The target was a Zn-dependent protease with the sequence: MTALADLQAPTLDDLEILARDAYARLPEEFRRLCEGVVIRVEDFPDDETQREMGCETPFDLLGLFRGIGLAQGGAMMQTGQFPNMVWLYRRPILDYWAENEESLGHLVTHVLVHEIGHHFGLSDDDMEAIEAAVS

The starting binder was a 93-residue minibinder with the sequence: ERERERRERERRERERARAIRAEYNFAVFLFAFLSGIPPENWRDDADVDRYLESLRRRYGADDESFQRFERILERLAREEPDDEELRRAFRRR

Here is the predicted structure of the unmutated complex.
């Protein structure tokens, strides 16, 4: 490892690239249904978001979806007035990554897919049940 | 006016049906993604089969809905992520 001492932690731009790559690999049927979804990356959720989500620390939240799911919103709310938003939080993601044996790309994909699940109408409980069913 | 209202209600019903199907299909996709089990092995895996049965009951999905989504996931299994690009990005940093 000739350049280990020169490594820097992945940046916001790096996470954006990984998120873009993860999104592009979603099956086309799902991408077509996500037209207009905006994906952003920031270091941490802001204080308001942390309070709303019941965070004990800023590191509790790796991603966030804001918007109305397809099954719940009806067509009128989907006309582009307020796009559904997906947020990925860099520092929480890197912290989780450092603690676990998952590649960063796979982790970013997992966080992105989870938040997109809300766009399709799945609740956190729904997705927890799916995760629990995987063994 | 009466015809306009009927066409609008029918449109809403179709849109809702499509949205519910998309939700079901994404739940199956998420399960497959998290499990790491290739779609071609799903018919032989009892855990996958049991979970898919539970989803069908919850959403009222028929066998055709399951078979259609199975084809989507077969495409996914063929579209492997580019792990080398991800490894290069990590090491360059």
């Amino acid at each position: 490892m000739t350049a280990l001492a020169d490594l820097q932690a992945p940046t916001l731009d790096d996470l954006e690239i990984l998120a873009r790559d993860a999104y592009a690999r979603l099956p086309e049927e799902f991408r077509r249904l996500c037209e207009g979804v905006v994906i952003r990356v920031e270091d941490f959720p802001d204080d308001e978001t942390q309070r709303e989500m019941g965070c004990e620390t800023p590191f509790d939240l790796l991603g966030l979806f804001r918007g109305i799911g397809l099954a719940q919103g009806g067509a009128m709310m989907q006309t582009g007035q307020f796009p559904n938003m997906v947020w990925l939080y860099r520092r929480p993601i890197l912290d989780y990554w450092a603690e676990n044996e998952e590649s960063l790309g796979h982790l970013v994909t997992h966080v992105l897919v989870h938040e997109i699940g809300h766009h399709f109408g799945l609740s956190d409980d729904d997705m927890e049940a799916i995760e629990a069913a995987v063994s | 006016e009466r015809e306009r209202e009927r066409r609008e209600r029918e449109r809403r019903e179709r849109e809702r049906a499509r949205a519910i199907r998309a939700e079901y299909n994404f739940a199956v996709f998420l399960f497959a993604f998290l499990s790491g089990i290739p779609p071609e092995n799903w018919r032989d895996d009892a855990d996958v089969d049991r979970y898919l049965e539970s989803l069908r009951r919850r959403y009222g999905a028929d066998d055709e809905s399951f078979q259609r989504f199975e084809r989507i996931l077969e495409r996914l299994a063929r579209e492997e992520p580019d792990d080398e690009e991800l490894r290069r990005a990590f090491r360059r940093r």

The site was a largely hydrophobic surface formed by several target helices and adjoining loops, and the binder's first helix lay along it. Binder F26 and F29 sat against target F30 and V113, while binder L30, F31 and L34 covered the target helix bearing M127, I130 and V134. Acidic target residues, including E29 and D126, bordered this surface. All structures were computed, and calculation rather than experiment decided whether a substitution strengthened binding, weakened it or left it unchanged.

## Design 1: A19R/F26L/F29L

In the first helix, A19 had contacted target L70 and A71, F26 a pocket lined by target F30, V113, I116, G117 and F120, and F29 target L26, P27, F30 and V113. The design ranked far lower than the starting sequence. It could not be placed reliably on the target, possibly because the leucines filled less space than the rings or because arginine crowded a small site.

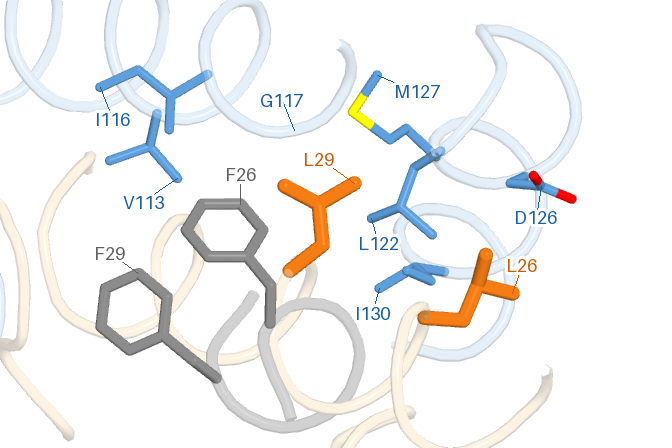
F26L/F29L is overlaid on the parent pose near target V113, I116 and G117, with old side chains gray, new ones orange and target residues blue. Here and below, any dashes link polar atoms that lie close in one sampled model; a bond that most other predictions lack is treated as absent in the text.

## Design 2: F26M/F31M/L34R

Binder F26 was replaced along with F31, which lay against target I130, A133 and V134, and L34, which met target H110, E131 and V134. The calculation strongly disfavored the combination. No dependable complex emerged. Losing aromatic bulk while adding charge to a nonpolar face may have been responsible.

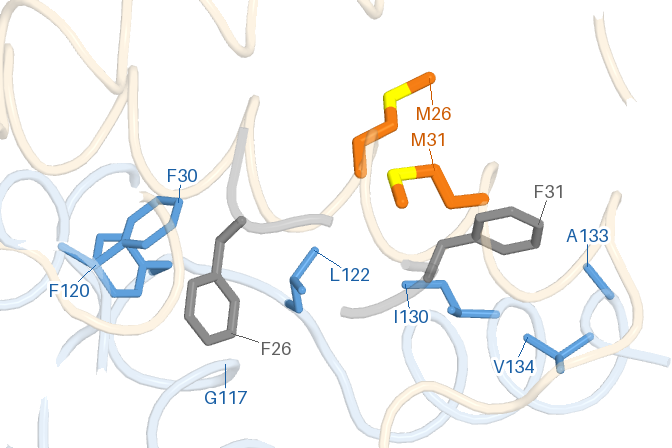
F26M/F31M is overlaid on the parent pose near target F30, F120, I130 and V134.

## Design 3: F26Y

This substitution added a hydroxyl to the ring lodged among target F30, V113, I116, G117 and F120. It was predicted to weaken binding greatly. The binder's position became uncertain, suggesting that the pocket had no room for a hydroxyl or no partner to repay its burial.

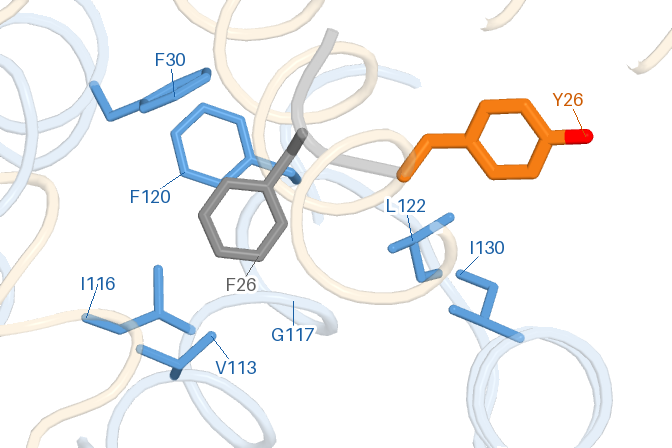
F26Y is overlaid on the parent pose among target F30, V113, I116 and F120.

## Design 4: R68Y

R68, in the binder's third helix, had only grazed target E29. The variant ranked far worse and had no well-defined binding mode. An attraction between opposite charges may have been lost, but so faint a contact did not explain the size of the drop.

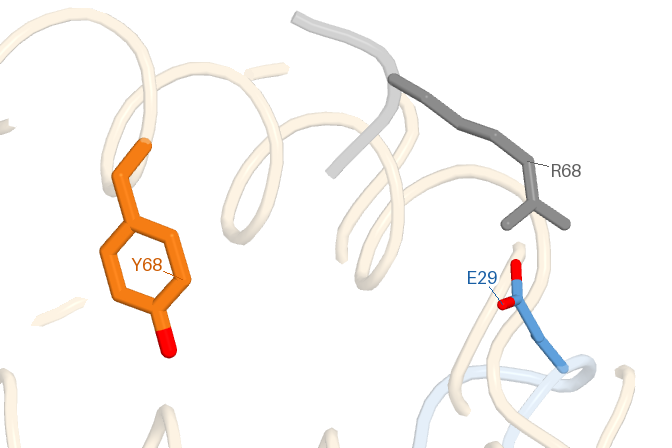
R68Y is overlaid on the parent pose beside target E29.

## Design 5: F26K/A27K/F31Q

Binder F26 had filled its pocket, A27 had rested on target L122, and F31 had covered target I130, A133 and V134. This design was expected to be a much weaker binder. No reliable placement was found, consistent with the cost of stripping water from charged and polar groups at a hydrophobic surface.

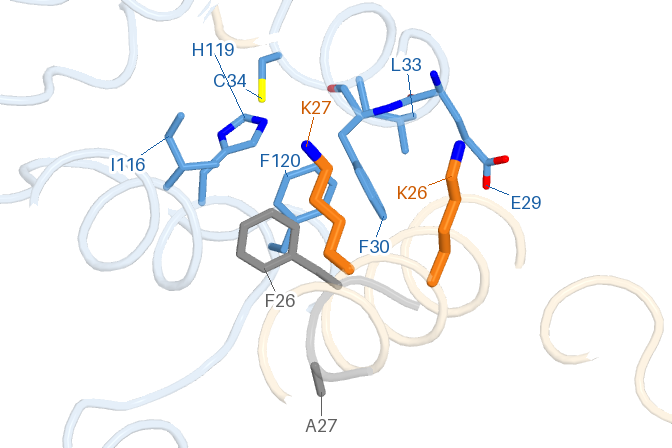
F26K/A27K is overlaid on the parent pose near target F30, I116 and F120.

## Design 6: E23R/L86V/F90V

Binder E23 had lain against target F120, G121 and L122, close to the like charge of target D126. In the binder's C-terminal strand, L86 had brushed target R25, and F90 had no stable partner. The design ranked far higher and became the parent sequence.

The binder adopted a different pose. R23 kept the packing of E23 without its repulsion, V86 met target F65 and formed a backbone hydrogen bond with target G67, and V90 lightly touched target D60 and L61. Charge relief and strand pairing, which valine generally suits, were both plausible causes, although no substitution was tested alone.

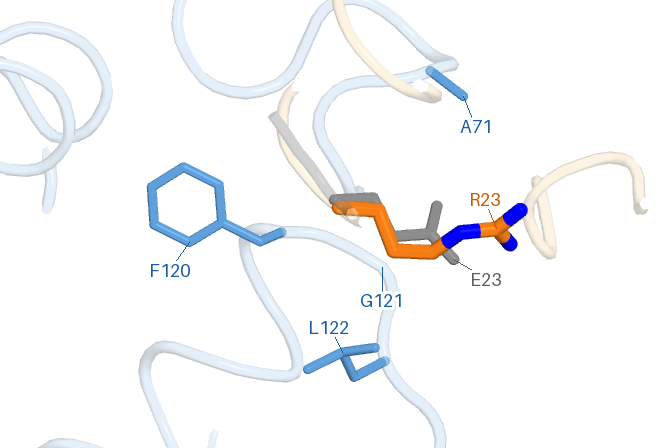
E23R is shown with target F120, G121 and L122.

## Design 7: N25L/L76I/A89G

In the new parent sequence, N25 hydrogen-bonded to target E29 and contacted target F30, L76 rested on target L122, and A89 loosely bordered target residues including L61 and H114. The ranking was essentially unchanged, so the parent was retained. L25 kept only the packing, I76 made lighter contact, and G89 remained loosely engaged. Gains elsewhere, including binder A27 against target L122, may have compensated.

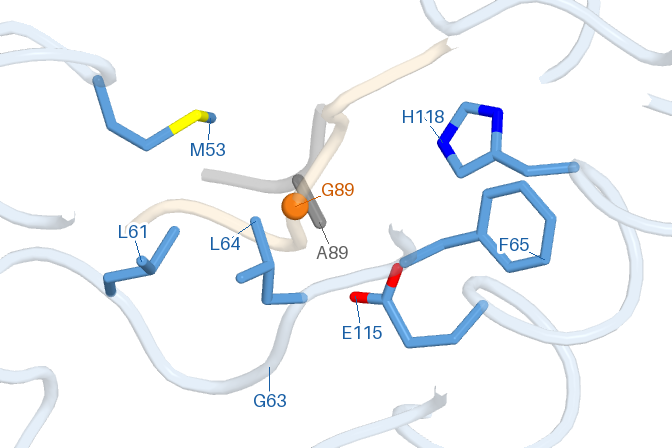
A89G is shown with target L61, G63, E115 and H118.

## Design 8: A22V/F29L/A89N

Binder A22 had contacted target F120, F29 had spanned target L26, P27, F30 and V113, and A89 had skimmed the region around target H114. Predicted binding stayed about the same, and the substitutions were not kept. N89 still made only light contact, and L29 retained just target P27 and F30. However, V22 reached target L33 and binder F33 picked up target L26 and V113, perhaps making up for the missing ring.

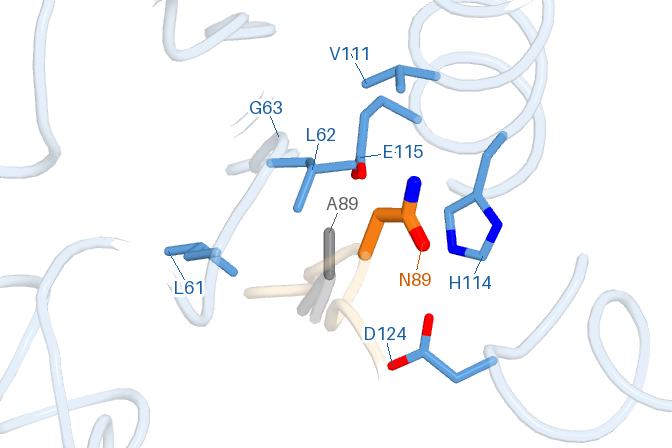
A89N is shown with target L61, G63, H114 and E115.

## Design 9: E15M/R23P/R88A

E15 had no steady partner, R23 lay along target F120 to L122, and R88 contacted target H118 while pairing with the backbone of target F65. The calculation favored neither this design nor the parent sequence, which stood. M15 grazed target R32 and L33, and P23 kept only target F120. A88 preserved the arginine's contacts, suggesting that they needed little beyond the main chain.

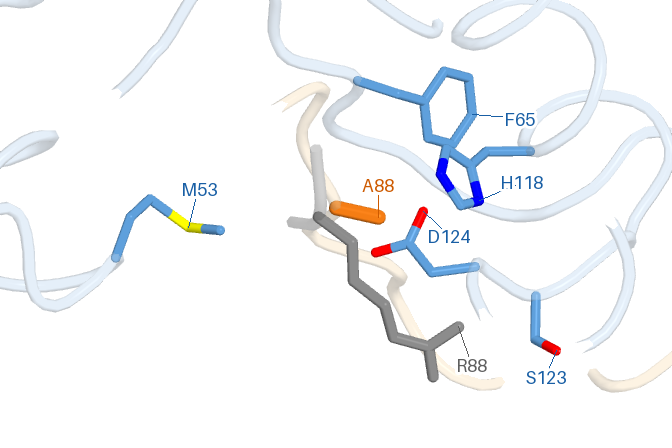
R88A is shown with target F65 and H118.

## Design 10: L76Y/P81V/R88T

Binder L76 had met target L122, loop residue P81 target A71, and R88 target F65 and H118. This variant ranked level with the parent sequence and was set aside. Y76 added a hydrogen bond to target D126, V81 kept the proline's contact, and T88 shifted to target M53, L64 and R66 without the backbone bond. The gains and losses may have cancelled.

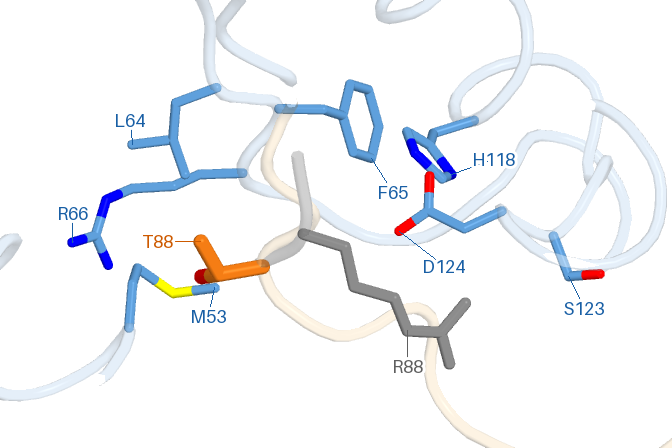
R88T is shown with target M53, L64, F65 and R66.

## Design 11: E85D/R91Q/R93M

Near the binder's C-terminus, E85 had brushed target R66 and G67, R91 had leaned on target L62, and R93 had formed salt bridges with target D95 and E99. No appreciable change in binding was predicted, and the parent sequence remained. The new side chains made only glancing contacts. The lost salt bridges had probably contributed little, as is common at flexible chain ends.

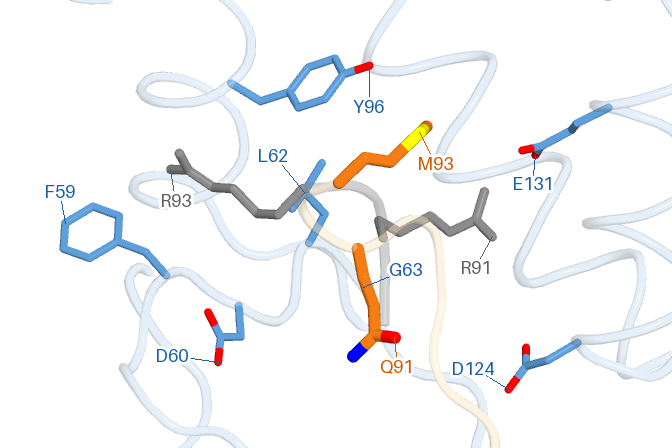
R91Q/R93M is shown with target D60, L62 and Y96.

## Design 12: A27V

A27, on the binding face of the first helix, had been just within reach of target L122 and I130. Valine was disfavored by the calculation. It pressed more fully against both residues, but binder R23 lost target L122, binder F31 lost target I130, and binder W42 lost target F30. The branched side chain may have displaced the surrounding interface.

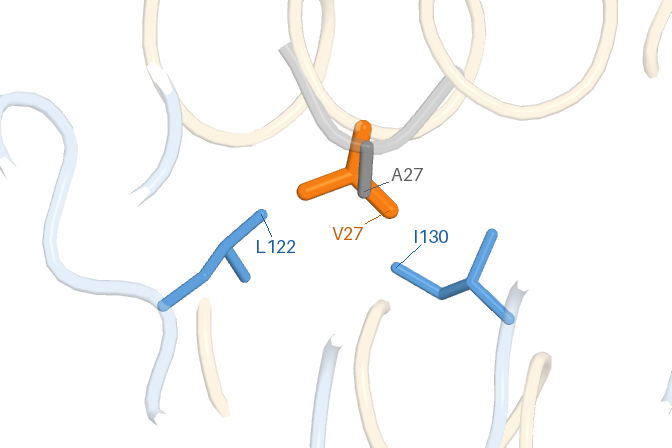
A27V is shown with target L122 and I130.

## Design 13: S65A

S65, in the binder's third helix, had hydrogen-bonded to the backbone of target A133. The substitution was predicted to strengthen binding and was carried into the parent sequence. A65 only grazed that target residue, while binder N41 gained a hydrogen bond to the backbone of target E28. The local contacts did not explain the gain, though alanine's greater helix propensity may have helped.

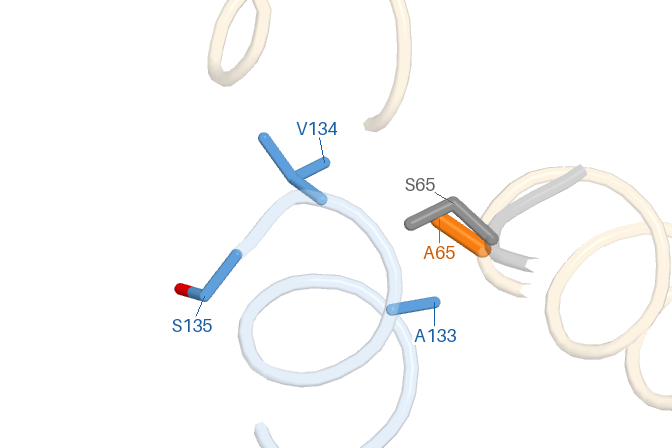
S65A is shown with target A133, V134 and S135.

## Design 14: R18V/D44N/A89R

Binder R18 and D44 had lightly touched target L33 and E29, respectively, while A89 now contacted target L61 and hydrogen-bonded through its backbone to target H114. The design ranked about equal to the parent sequence and was not adopted. V18 had no stable contact, N44 stayed near target E29, and R89 skimmed target G63, L64, E115 and H118. These positions appeared permissive.

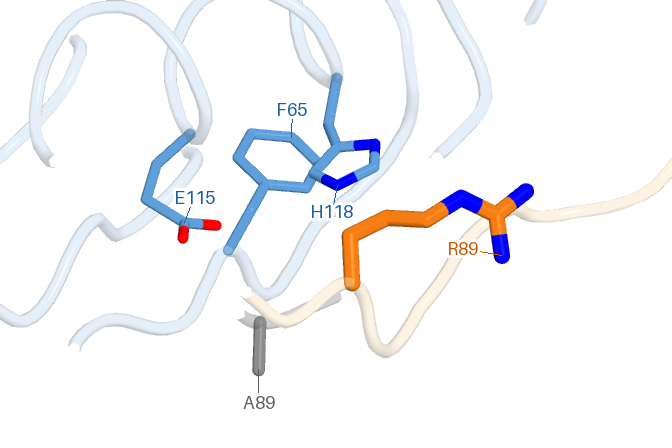
A89R is shown near target F65, E115 and H118, with the parent binder overlaid on the new pose.

## Design 15: A22V/R23T/S35M

In the first helix, A22 had contacted target F120, R23 target F120 to L122, and S35, faintly, target V134. The calculation predicted a far weaker binder. V22 added target L33 and M35 settled against target V134, but T23 scarcely reached target F120, and binder W42 lost its backbone bond to target E28. Since A22V had been tolerated in design 8, threonine or the bulkier methionine seemed the likelier cause. Losing arginine was an insufficient explanation, because design 9 had tolerated R23P.

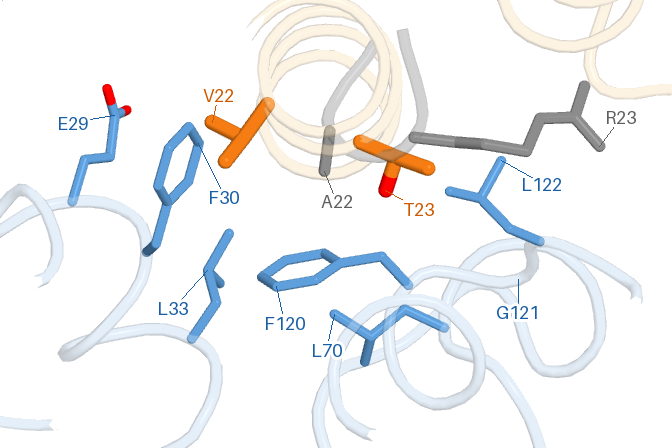
A22V/R23T is shown with target L33, F120, G121 and L122.

## Design 16: N41E/E84H/E85W

Among these loop residues, N41 had bonded to the backbone of target E28, while E84 and E85 had brushed target Q72 and G67, respectively. The variant ranked lower than the parent sequence. H84 and W85 grazed target G67 and I68, E41 lost contact, and binder W42 lost its backbone bonds to target E28 and E29. The new carboxylate may have pushed its loop away from this acidic patch.

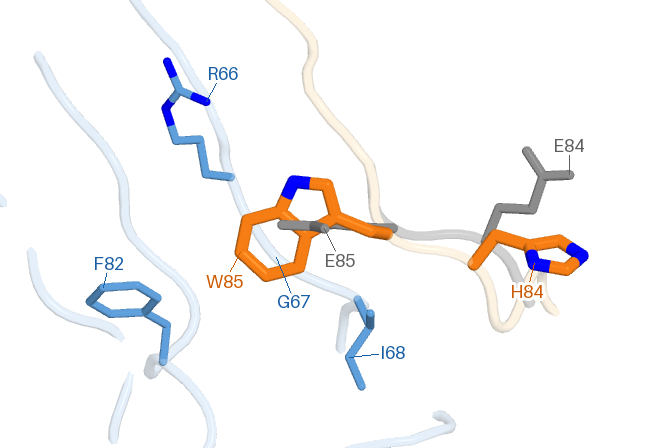
E84H/E85W is shown with target R66, G67 and I68.

## Design 17: D44N

Binder D44, in marginal contact with target E29, was here replaced alone. Predicted binding was essentially preserved, and the parent sequence was kept. N44 made the same slight contact, suggesting that any repulsion from the aspartate had mattered little.

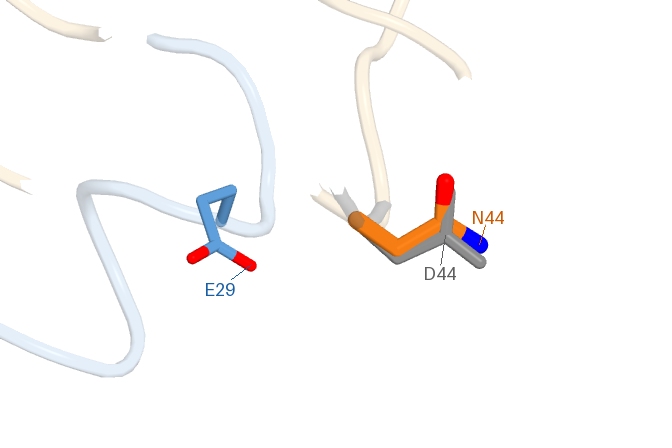
D44N is shown beside target E29.

## Design 18: I37A/E85A/V90F

I37 had no steady partner and E85 had grazed target G67. V90 had paired with the backbone of target L62 and G63, and also engaged target H114 and E115. The ranking hardly moved, and the design was not retained. A37 and A85 made little or no contact, while F90 kept the backbone bonds and extended to target H110 and V111. Main-chain pairing thus seemed more important here than side-chain size.

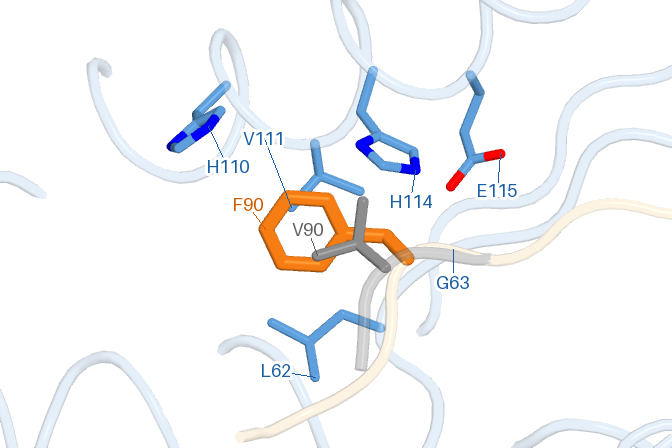
V90F is shown with target L62, G63, H110 and H114.

## The final design and the target's preferences

Design 13 was the best overall. It carried E23R/S65A/L86V/F90V, ranked far better than the starting sequence and had a confidently predicted interface.

Its sequence was: ERERERRERERRERERARAIRARYNFAVFLFAFLSGIPPENWRDDADVDRYLESLRRRYGADDEAFQRFERILERLAREEPDDEEVRRAVRRR

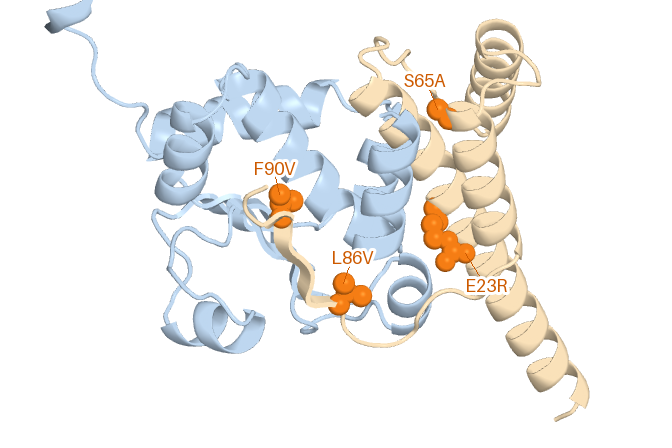
The final complex is shown with the target pale blue, the binder pale orange and side chains that differ from the start as orange spheres.

The predictions favored a hydrophobic first helix, with binder F26, F29, L30, F31, F33 and L34 covering the surface around target F30, V113 and I130. Phenylalanine at binder position 26 was the clearest preference, since every design replacing it ranked far lower, including F26Y alone. Alanine was preferred to valine at position 27 and to serine at 65. Arginine suited position 23, possibly by removing an acid near target D126.

The favored pose also paired the backbones of binder V86, R88 and V90 with the target strand from L62 to G67, and held binder W42 against target E28 and E29. Valine at binder position 86 accompanied this arrangement, whereas positions 88 to 91 accepted varied side chains. The calculations disfavored designs that put polar or charged groups on the hydrophobic face or an acid at binder position 41, as well as R68Y in the starting sequence and the combination A22V/R23T/S35M.